# Antibody Fv against a Caudoviricetes DUF7417 domain-containing protein

Target sequence: MSDVVDKIIAFENDELGDDETIALFQELIDSGQVWHMQGAYGRSAVRLANAGLCTLPEPYRAVSVAARG

Starting Fv: VH: QVQLKQSDAELVKPGASVKISCKASGYTFTVNYVHWVKQKPEQGLDWIGYIFSNGSLIKYNEKFKDKVTLTADKSSSTASMHLNSLTSEDSAVYFCKRFDGGQVYWGQGTTLTVSS VL: DILMTQSHKFMSTSVGDRVSITCKASQDVDFFLAWYQQKPGRSPKVLIYSASIRQTGVPDRFTGSGSGTDFTLTISNVQSEDLTDYFCQQSDEEPLTFGVGTKLELK

The two are predicted to dock like this:
């Protein structure tokens, strides 16, 4: 069984492929957790969203646009 | 829509232990961080730590690691904080805090009074 | 630990005024900054998170700005119910830390 905790551990151990990493961050974004973990996670989420790989919900889309510009 | 209901105020003697609970309802995401915060009137707010609502991932502020034990039970949607070896320094209001869809929700607070 | 400094413990204002409450971090916290309102005997209520995003249901008169180390909560058209405590919190680095708060009082 792969819950979000197991995915975080696998990510930290460099055991996730690209698609799995994107899926993990999308799950963390959707739950809102990514903004309240270490800041490195939030920065990565913005980076993935700017690359078109993850989708930020409202109102976080405003943060993503501001970071680009 | 998300609601966090905490257990009632506690009045306890020094040296005792207490368990403060936080029950969640109305959320969109079933597994999420539950944070705990201590507030003393003169000293502001201290972050205690967090636990995933399924009980698995736990992190403590080093300041509280020997005082506090966090647990969570997904089936009852309840996170709990156990404080041991209580002293007057533990008298405070304790809050749980959670996130859903990027929004922040706080419990109503639980007042703990440690009095001889 | 990241120290969050709110330089004014008290600020006086009048209903209808515009007031700005500041928060300074001891190191760069990017945009990982929240603002809370707290009335006596009540739980904190989040107003702003990620430096500038309003929580659902928070009136437009509350605006967050800044990034890095310097952050501002601005309240336009102050209402009587706004005369209470405000504090910031960084979430960039553990342990999460809070400012000691600014109490907004009637002039």
């Amino acid at each position: 069984m792969s819950d979000v905790v197991d995915k975080i551990i696998a990510f930290e151990n460099d055991e996730l492929g690209d698609d799995e990493t994107i899926a993990l961050f999308q799950e963390l974004i959707d739950s809102g957790q990514v903004w309240h973990m270490q800041g490195a996670y939030g920065r990565s989420a913005v980076r993935l969203a700017n690359a078109g790989l993850c989708t930020l919900p409202e109102p976080y889309r405003a943060v993503s646009v501001a970071a680009r510009g | 829509q998300v609601q966090l209901k905490q257990s009632d105020a506690e009045l306890v003697k020094p040296g005792a232990s207490v368990k403060i609970s936080c029950k969640a309802s109305g959320y969109t995401f079933t597994v999420n961080y539950v944070h705990w915060v201590k507030q003393k009137p003169e000293q502001g707010l201290d972050w205690i730590g967090y636990i995933f609502s399924n009980g698995s991932l736990i992190k403590y502020n080093e300041k509280f690691k020997d005082k506090v034990t966090l647990t969570a039970d997904k089936s009852s949607s309840t996170a709990s904080m156990h404080l041991n070896s209580l002293t007057s320094e533990d008298s405070a209001v304790y809050f749980c805090k959670r996130f859903d869809g990027g929004q922040v929700y706080w419990g109503q607070g639980t007042t703990l009074t440690v009095s001889s | 630990d990241i120290l969050m400094t709110q330089s004014h413990k008290f600020m006086s204002t009048s209903v209808g005024d515009r007031v700005s409450i500041t928060c300074k971090a001891s190191q760069d916290v990017d945009f990982f900054l929240a603002w809370y309102q707290q009335k006596p005997g009540r739980s904190p209520k989040v107003l702003i998170y990620s430096a500038s995003i309003r929580q659902t249901g928070v009136p437009d008169r509350f605006t967050g700005s800044g990034s890095g180390t310097d952050f501002t909560l601005t309240i336009s058209n102050v209402q009587s119910e706004d005369l209470t405590d405000y504090f910031c919190q960084q979430s960039d680095e553990e342990p999460l830390t809070f400012g000691v708060g600014t109490k907004l009082e009637l002039k």

The target was a DUF7417 domain-containing protein from unclassified Caudoviricetes, and the site was mostly helical. The heavy chain faced target Val5, Ile8, Ser31, Gln33, His36 and Met37, while the light chain covered Trp35, Gly39, Gly42, Arg43 and the Pro59–Val63 stretch. Below, binder residues are marked heavy or light and numbered sequentially along each chain; unmarked residues are the target's. All structures and binding effects were computed and would need experiments to confirm them.

## Light CDR1 and the heavy loops

The first mutant combined heavy D100E with light F31L/F32L. Heavy Asp100 had no stable contact, light Phe31 lay against Trp35 and Val63, and light Phe32 covered Gly39, Gly42 and Arg43. The set weakened predicted affinity. No reliable complex emerged, but leucine may have been a poor substitute for flat rings, especially over glycine-exposed backbone.

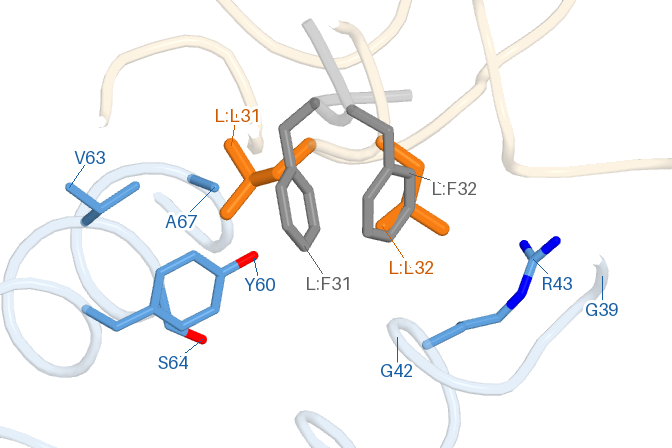
Light F31L/F32L near target Gly39, Arg43 and Val63, with old side chains gray, new ones orange and target residues blue. Only one of the repeated predictions is pictured each time, with dashes for its possible hydrogen bonds; only those that persist from model to model count as bonds in the text.

Heavy F29W/S56L/F99M replaced residues that touched Ser31, grazed Val5 and rested on His36, respectively. Basically, modelled binding went nowhere. Heavy Trp29 and Met99 kept the same partners, heavy Leu56 skimmed Val5, Asp6 and Ile9, and light Tyr49 gained a hydrogen bond to Tyr60. The swaps seemed to give equivalent packing.

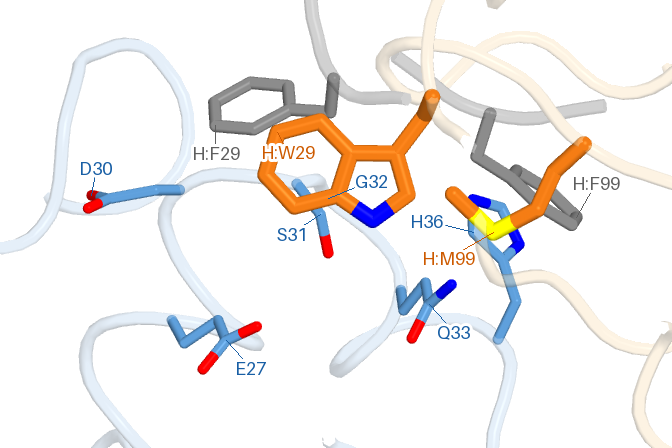
Heavy F29W/F99M near target Ser31, Gln33 and His36.

Heavy S56A removed the hydroxyl from the serine grazing Val5. With it, predicted binding held steady. The alanine only brushed Ile9, suggesting a peripheral position.

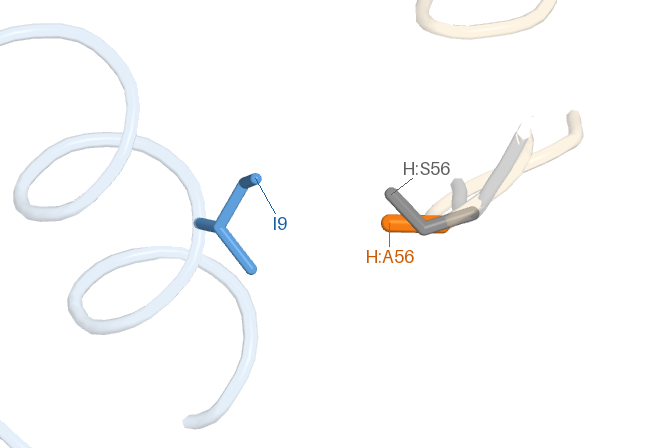
Heavy S56A overlaid beside target Ile9.

Heavy F99Y/G101N and light F31N changed the ring on His36, a glycine just reaching Ser31, and the ring on Trp35 and Val63. Computed affinity went down. The mutant could not be placed confidently; added polarity at nonpolar contacts was one possible cause.

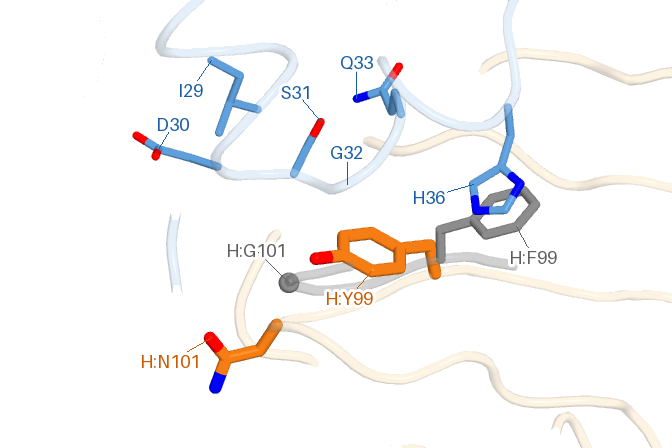
Heavy F99Y/G101N overlaid near target Ser31, Gln33 and His36.

## The Arg43 and Tyr60 patches and the heavy-chain rim

Heavy L57S came with light Y49L/D92G. Heavy Leu57 had grazed Val5 and Ile8, and light Tyr49 had grazed Tyr60. Light Asp92 had a salt bridge to Arg43 and a backbone hydrogen bond to Gly39. These mutations weakened predicted binding. The pose was uncertain, though shrinking all three side chains plausibly cost both packing and polar contact.

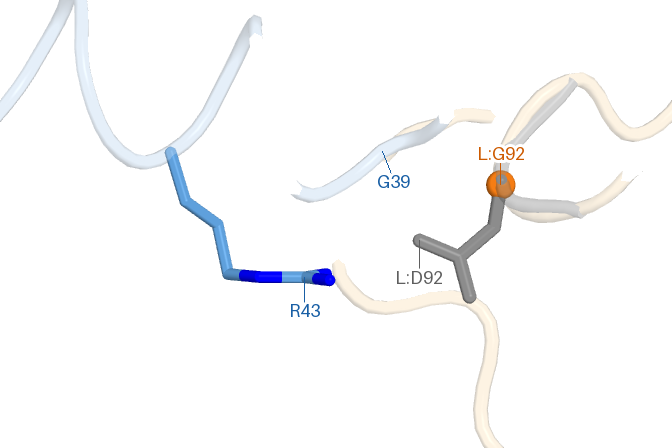
Light D92G overlaid near target Gly39 and Arg43.

Heavy V31F enlarged a CDR1 residue whose backbone hydrogen-bonded to Gln33. It left predicted affinity as it was. The ring reached Val5 but the hydrogen bond disappeared, perhaps an even trade.

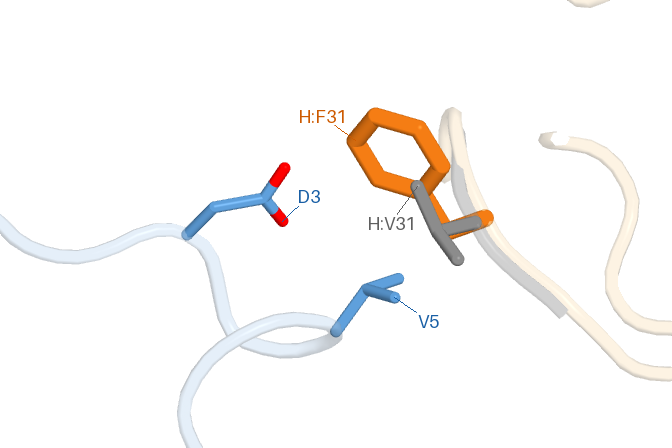
Heavy V31F overlaid near target Asp3 and Val5.

Heavy D100E, now alone, lengthened the CDR3 acid that lacked a stable partner. Essentially, modelled binding did not move. The glutamate found no partner either, although the light Tyr49–Tyr60 hydrogen bond reappeared. This pointed to the light-chain leucines as the first mutant's likely problem.

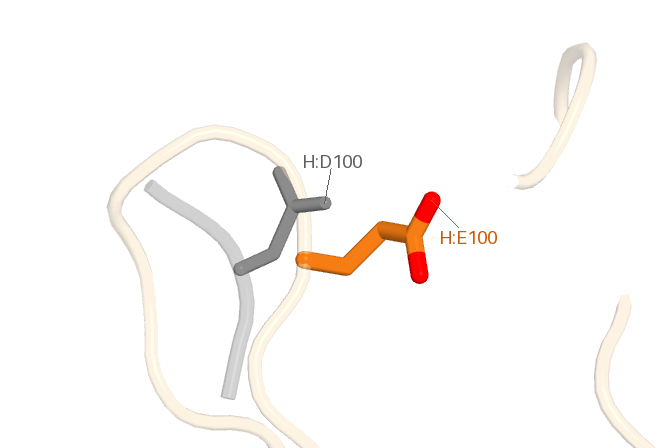
Heavy D100E overlaid, with no target residue close enough to draw.

Light D30Q/Y49R/I53S altered an aspartate paired with Arg43, the tyrosine near Tyr60, and an isoleucine nestled against Pro59, Tyr60 and Val63. With these, predicted binding weakened sharply. No dependable pose was found. Losing a salt bridge while placing polar groups against a hydrophobic patch could explain the drop.

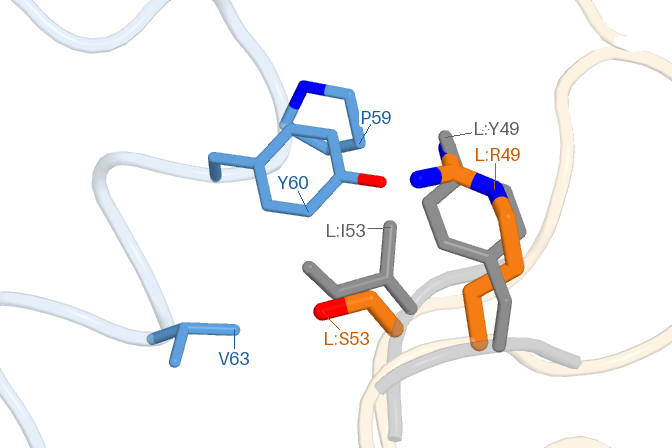
Light Y49R/I53S overlaid near target Pro59, Tyr60 and Val63.

Heavy F29D/N32Y and light D92N changed the residues meeting Ser31, Gln33 and Gly39/Arg43, respectively. Computed affinity stayed flat. Both new heavy residues only skimmed Gln33. Light Asn92 hydrogen-bonded to Arg43, but the salt bridges from light positions 30 and 92 were gone. New contacts may have compensated: heavy Phe99 backbone to Gln33, light Tyr49 to Tyr60, and light Glu94 to Gln38.

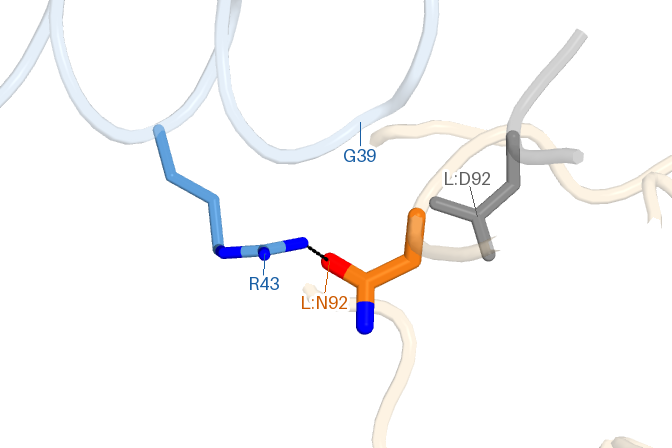
Light D92N near target Gly39 and Arg43.

## The CDR2 loops and aromatic contacts

Heavy L57M replaced the leucine loosely touching Val5 and Ile8. It left predicted binding unchanged. Methionine reached Glu12, and light Tyr49 settled against Trp35, but an uncharged side chain probably gained little beside a carboxylate.

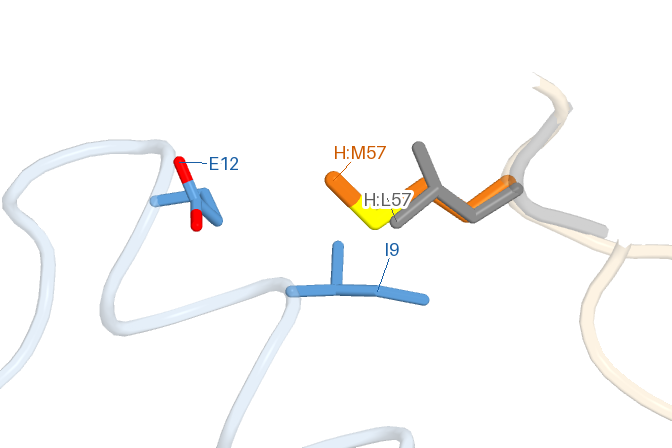
Heavy L57M overlaid near target Ile9 and Glu12.

Heavy Y33R/S56I/F99L changed the tyrosine against Met37, the serine near Val5 and the ring on His36. The combination lowered predicted affinity. There was no trustworthy pose to inspect. Since heavy positions 56 and 99 had tolerated other nonaromatic residues, a charge beside Met37 was the likeliest suspect, though it was not isolated.

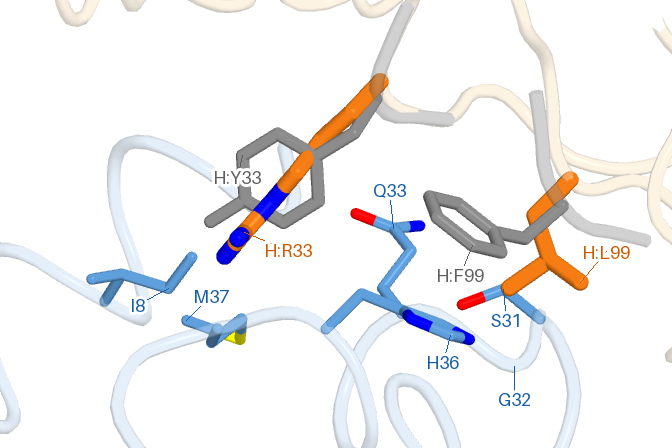
Heavy Y33R/F99L overlaid near target Gln33, His36 and Met37.

Light R54I removed a CDR2 charge with no lasting target contact. Modelled binding stayed about level. Isoleucine also sat outside the interface, and the returning light Tyr49–Tyr60 hydrogen bond again brought no evident benefit.

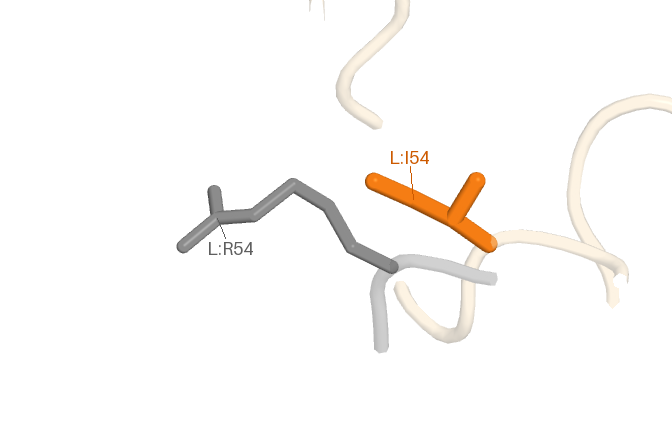
Light R54I, with no target residue close enough to draw.

Heavy N32E/L57F and light F31W altered the asparagine against Gln33, the leucine near Val5 and Ile8, and the ring on Trp35 and Val63. With this set, predicted binding weakened. The complex was unreliable, leaving crowding by the larger rings or the added negative charge as possible causes.

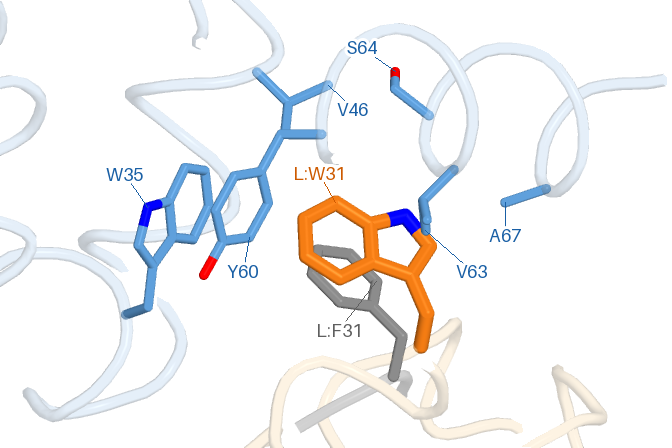
Light F31W near target Trp35, Tyr60 and Val63.

Heavy F52N/F99Y and light F32Y replaced the phenylalanines on Val5/Ile8, His36 and Gly39/Gly42/Arg43, respectively. Computed affinity fell steeply. No credible pose remained. Asparagine probably gave up hydrophobic packing, and the tyrosine hydroxyls may have lacked room or partners.

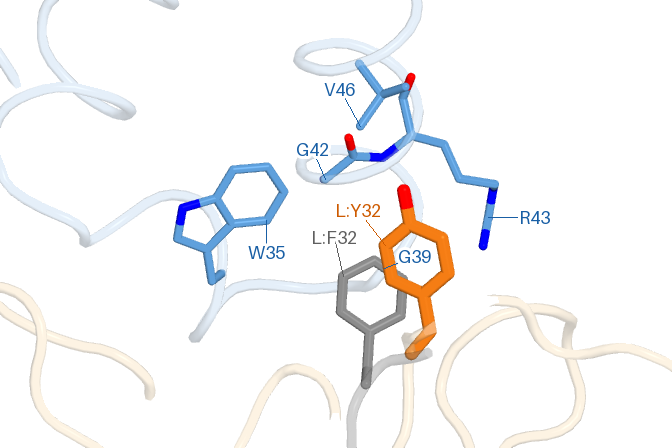
Light F32Y near target Gly39, Gly42 and Arg43.

Heavy F29L/V31F/L57K revisited the residues touching Ser31, hydrogen-bonding to Gln33, and grazing Val5 and Ile8. The trio strengthened predicted binding and replaced the starting Fv as the current lead. Heavy Leu29 left the interface, and heavy Lys57 formed a salt bridge with Glu12. Heavy Phe31 lay against Val4, Val5, Ile8 and Gln33, this time keeping its backbone hydrogen bond. As V31F alone had been neutral, the charge pair may have helped, directly or by seating the ring better.

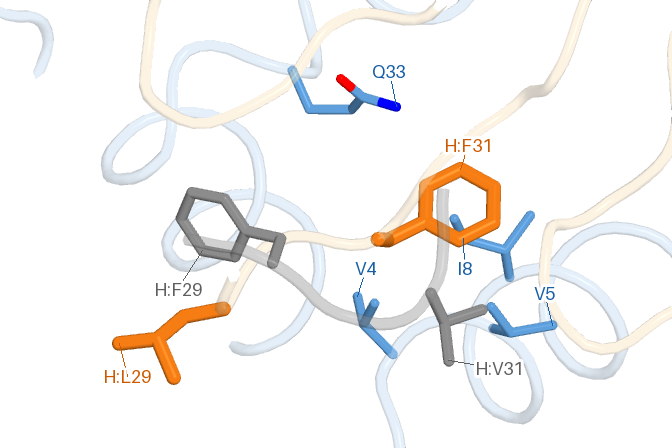
Heavy F29L/V31F overlaid near target Val4, Val5, Ile8 and Gln33.

## The CDR3 loops

Light S91N, made on the current lead, changed a serine that bonded to Gly39 backbone to backbone. It improved predicted affinity and was carried forward. Asparagine kept that bond and added hydrogen bonds to the Trp35 and Met37 backbone, which its longer amide side chain was apparently better able to reach.

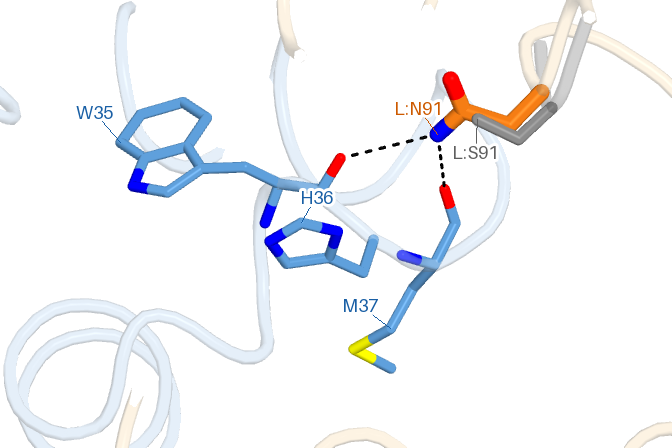
Light S91N near target Trp35, His36 and Met37.

Heavy G102N and light E94Y/L96W were added next. Heavy Gly102 had grazed Ser31, light Glu94 lay against Gln38, and light Leu96 had no stable contact. Together they pushed modelled binding upward and were kept. Light Trp96 reached Met37, light Tyr94 stayed on Gln38, and heavy Asn102 brushed Ser31 and Gly32. Fuller burial of Met37 plausibly outweighed the lost heavy Asn54–Val5 and light Tyr49–Tyr60 contacts, but no mutation here was tested alone.

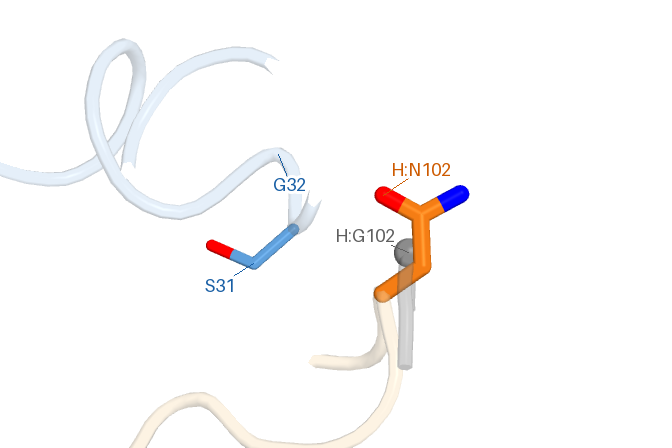
Heavy G102N near target Ser31 and Gly32.

## The complete interface

The best design carried heavy F29L/V31F/L57K/G102N and light S91N/E94Y/L96W. It was predicted to bind far better than the starting Fv, with a confidently modelled interface.

Final Fv: VH: QVQLKQSDAELVKPGASVKISCKASGYTLTFNYVHWVKQKPEQGLDWIGYIFSNGSKIKYNEKFKDKVTLTADKSSSTASMHLNSLTSEDSAVYFCKRFDGNQVYWGQGTTLTVSS VL: DILMTQSHKFMSTSVGDRVSITCKASQDVDFFLAWYQQKPGRSPKVLIYSASIRQTGVPDRFTGSGSGTDFTLTISNVQSEDLTDYFCQQNDEYPWTFGVGTKLELK

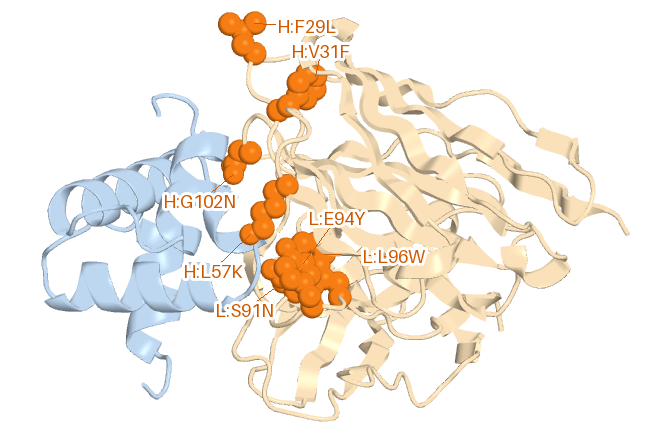
The final complex, with the target pale blue, the binder pale orange and side chains that differ from the start as orange spheres.

## What the target wants from a binder

The predictions favored a largely aromatic surface: light Phe31 on Trp35 and Val63, light Phe32 over Gly39, Gly42 and Arg43, heavy Phe52 on Val5 and Ile9, and heavy Tyr33 with light Trp96 around Met37. Light Ile53 met Tyr60, light Tyr94 met Gln38, and His36 accepted phenylalanine or methionine at heavy 99. Heavy Phe31 was less certain, as it was not among the final model's main contacts.

The favored polar groups had specific partners. Light Asn91 bonded to the Trp35 and Met37 backbone, the clearest single gain, and heavy Asn32 bonded to Gln33. Heavy Lys57 and framework Lys74 paired with Glu12 and Asp3. Light Asp30 and Asp92 paired with Arg43, although asparagine at light 92 was tolerated in one combination.

The predictions argued against replacing light Phe31 or Phe32, or putting polar or charged residues at heavy 33, heavy 52 or light 53, though that evidence came entirely from combined mutations. The single mutations tried at heavy 56, heavy 100 and light 54 offered no predicted gain.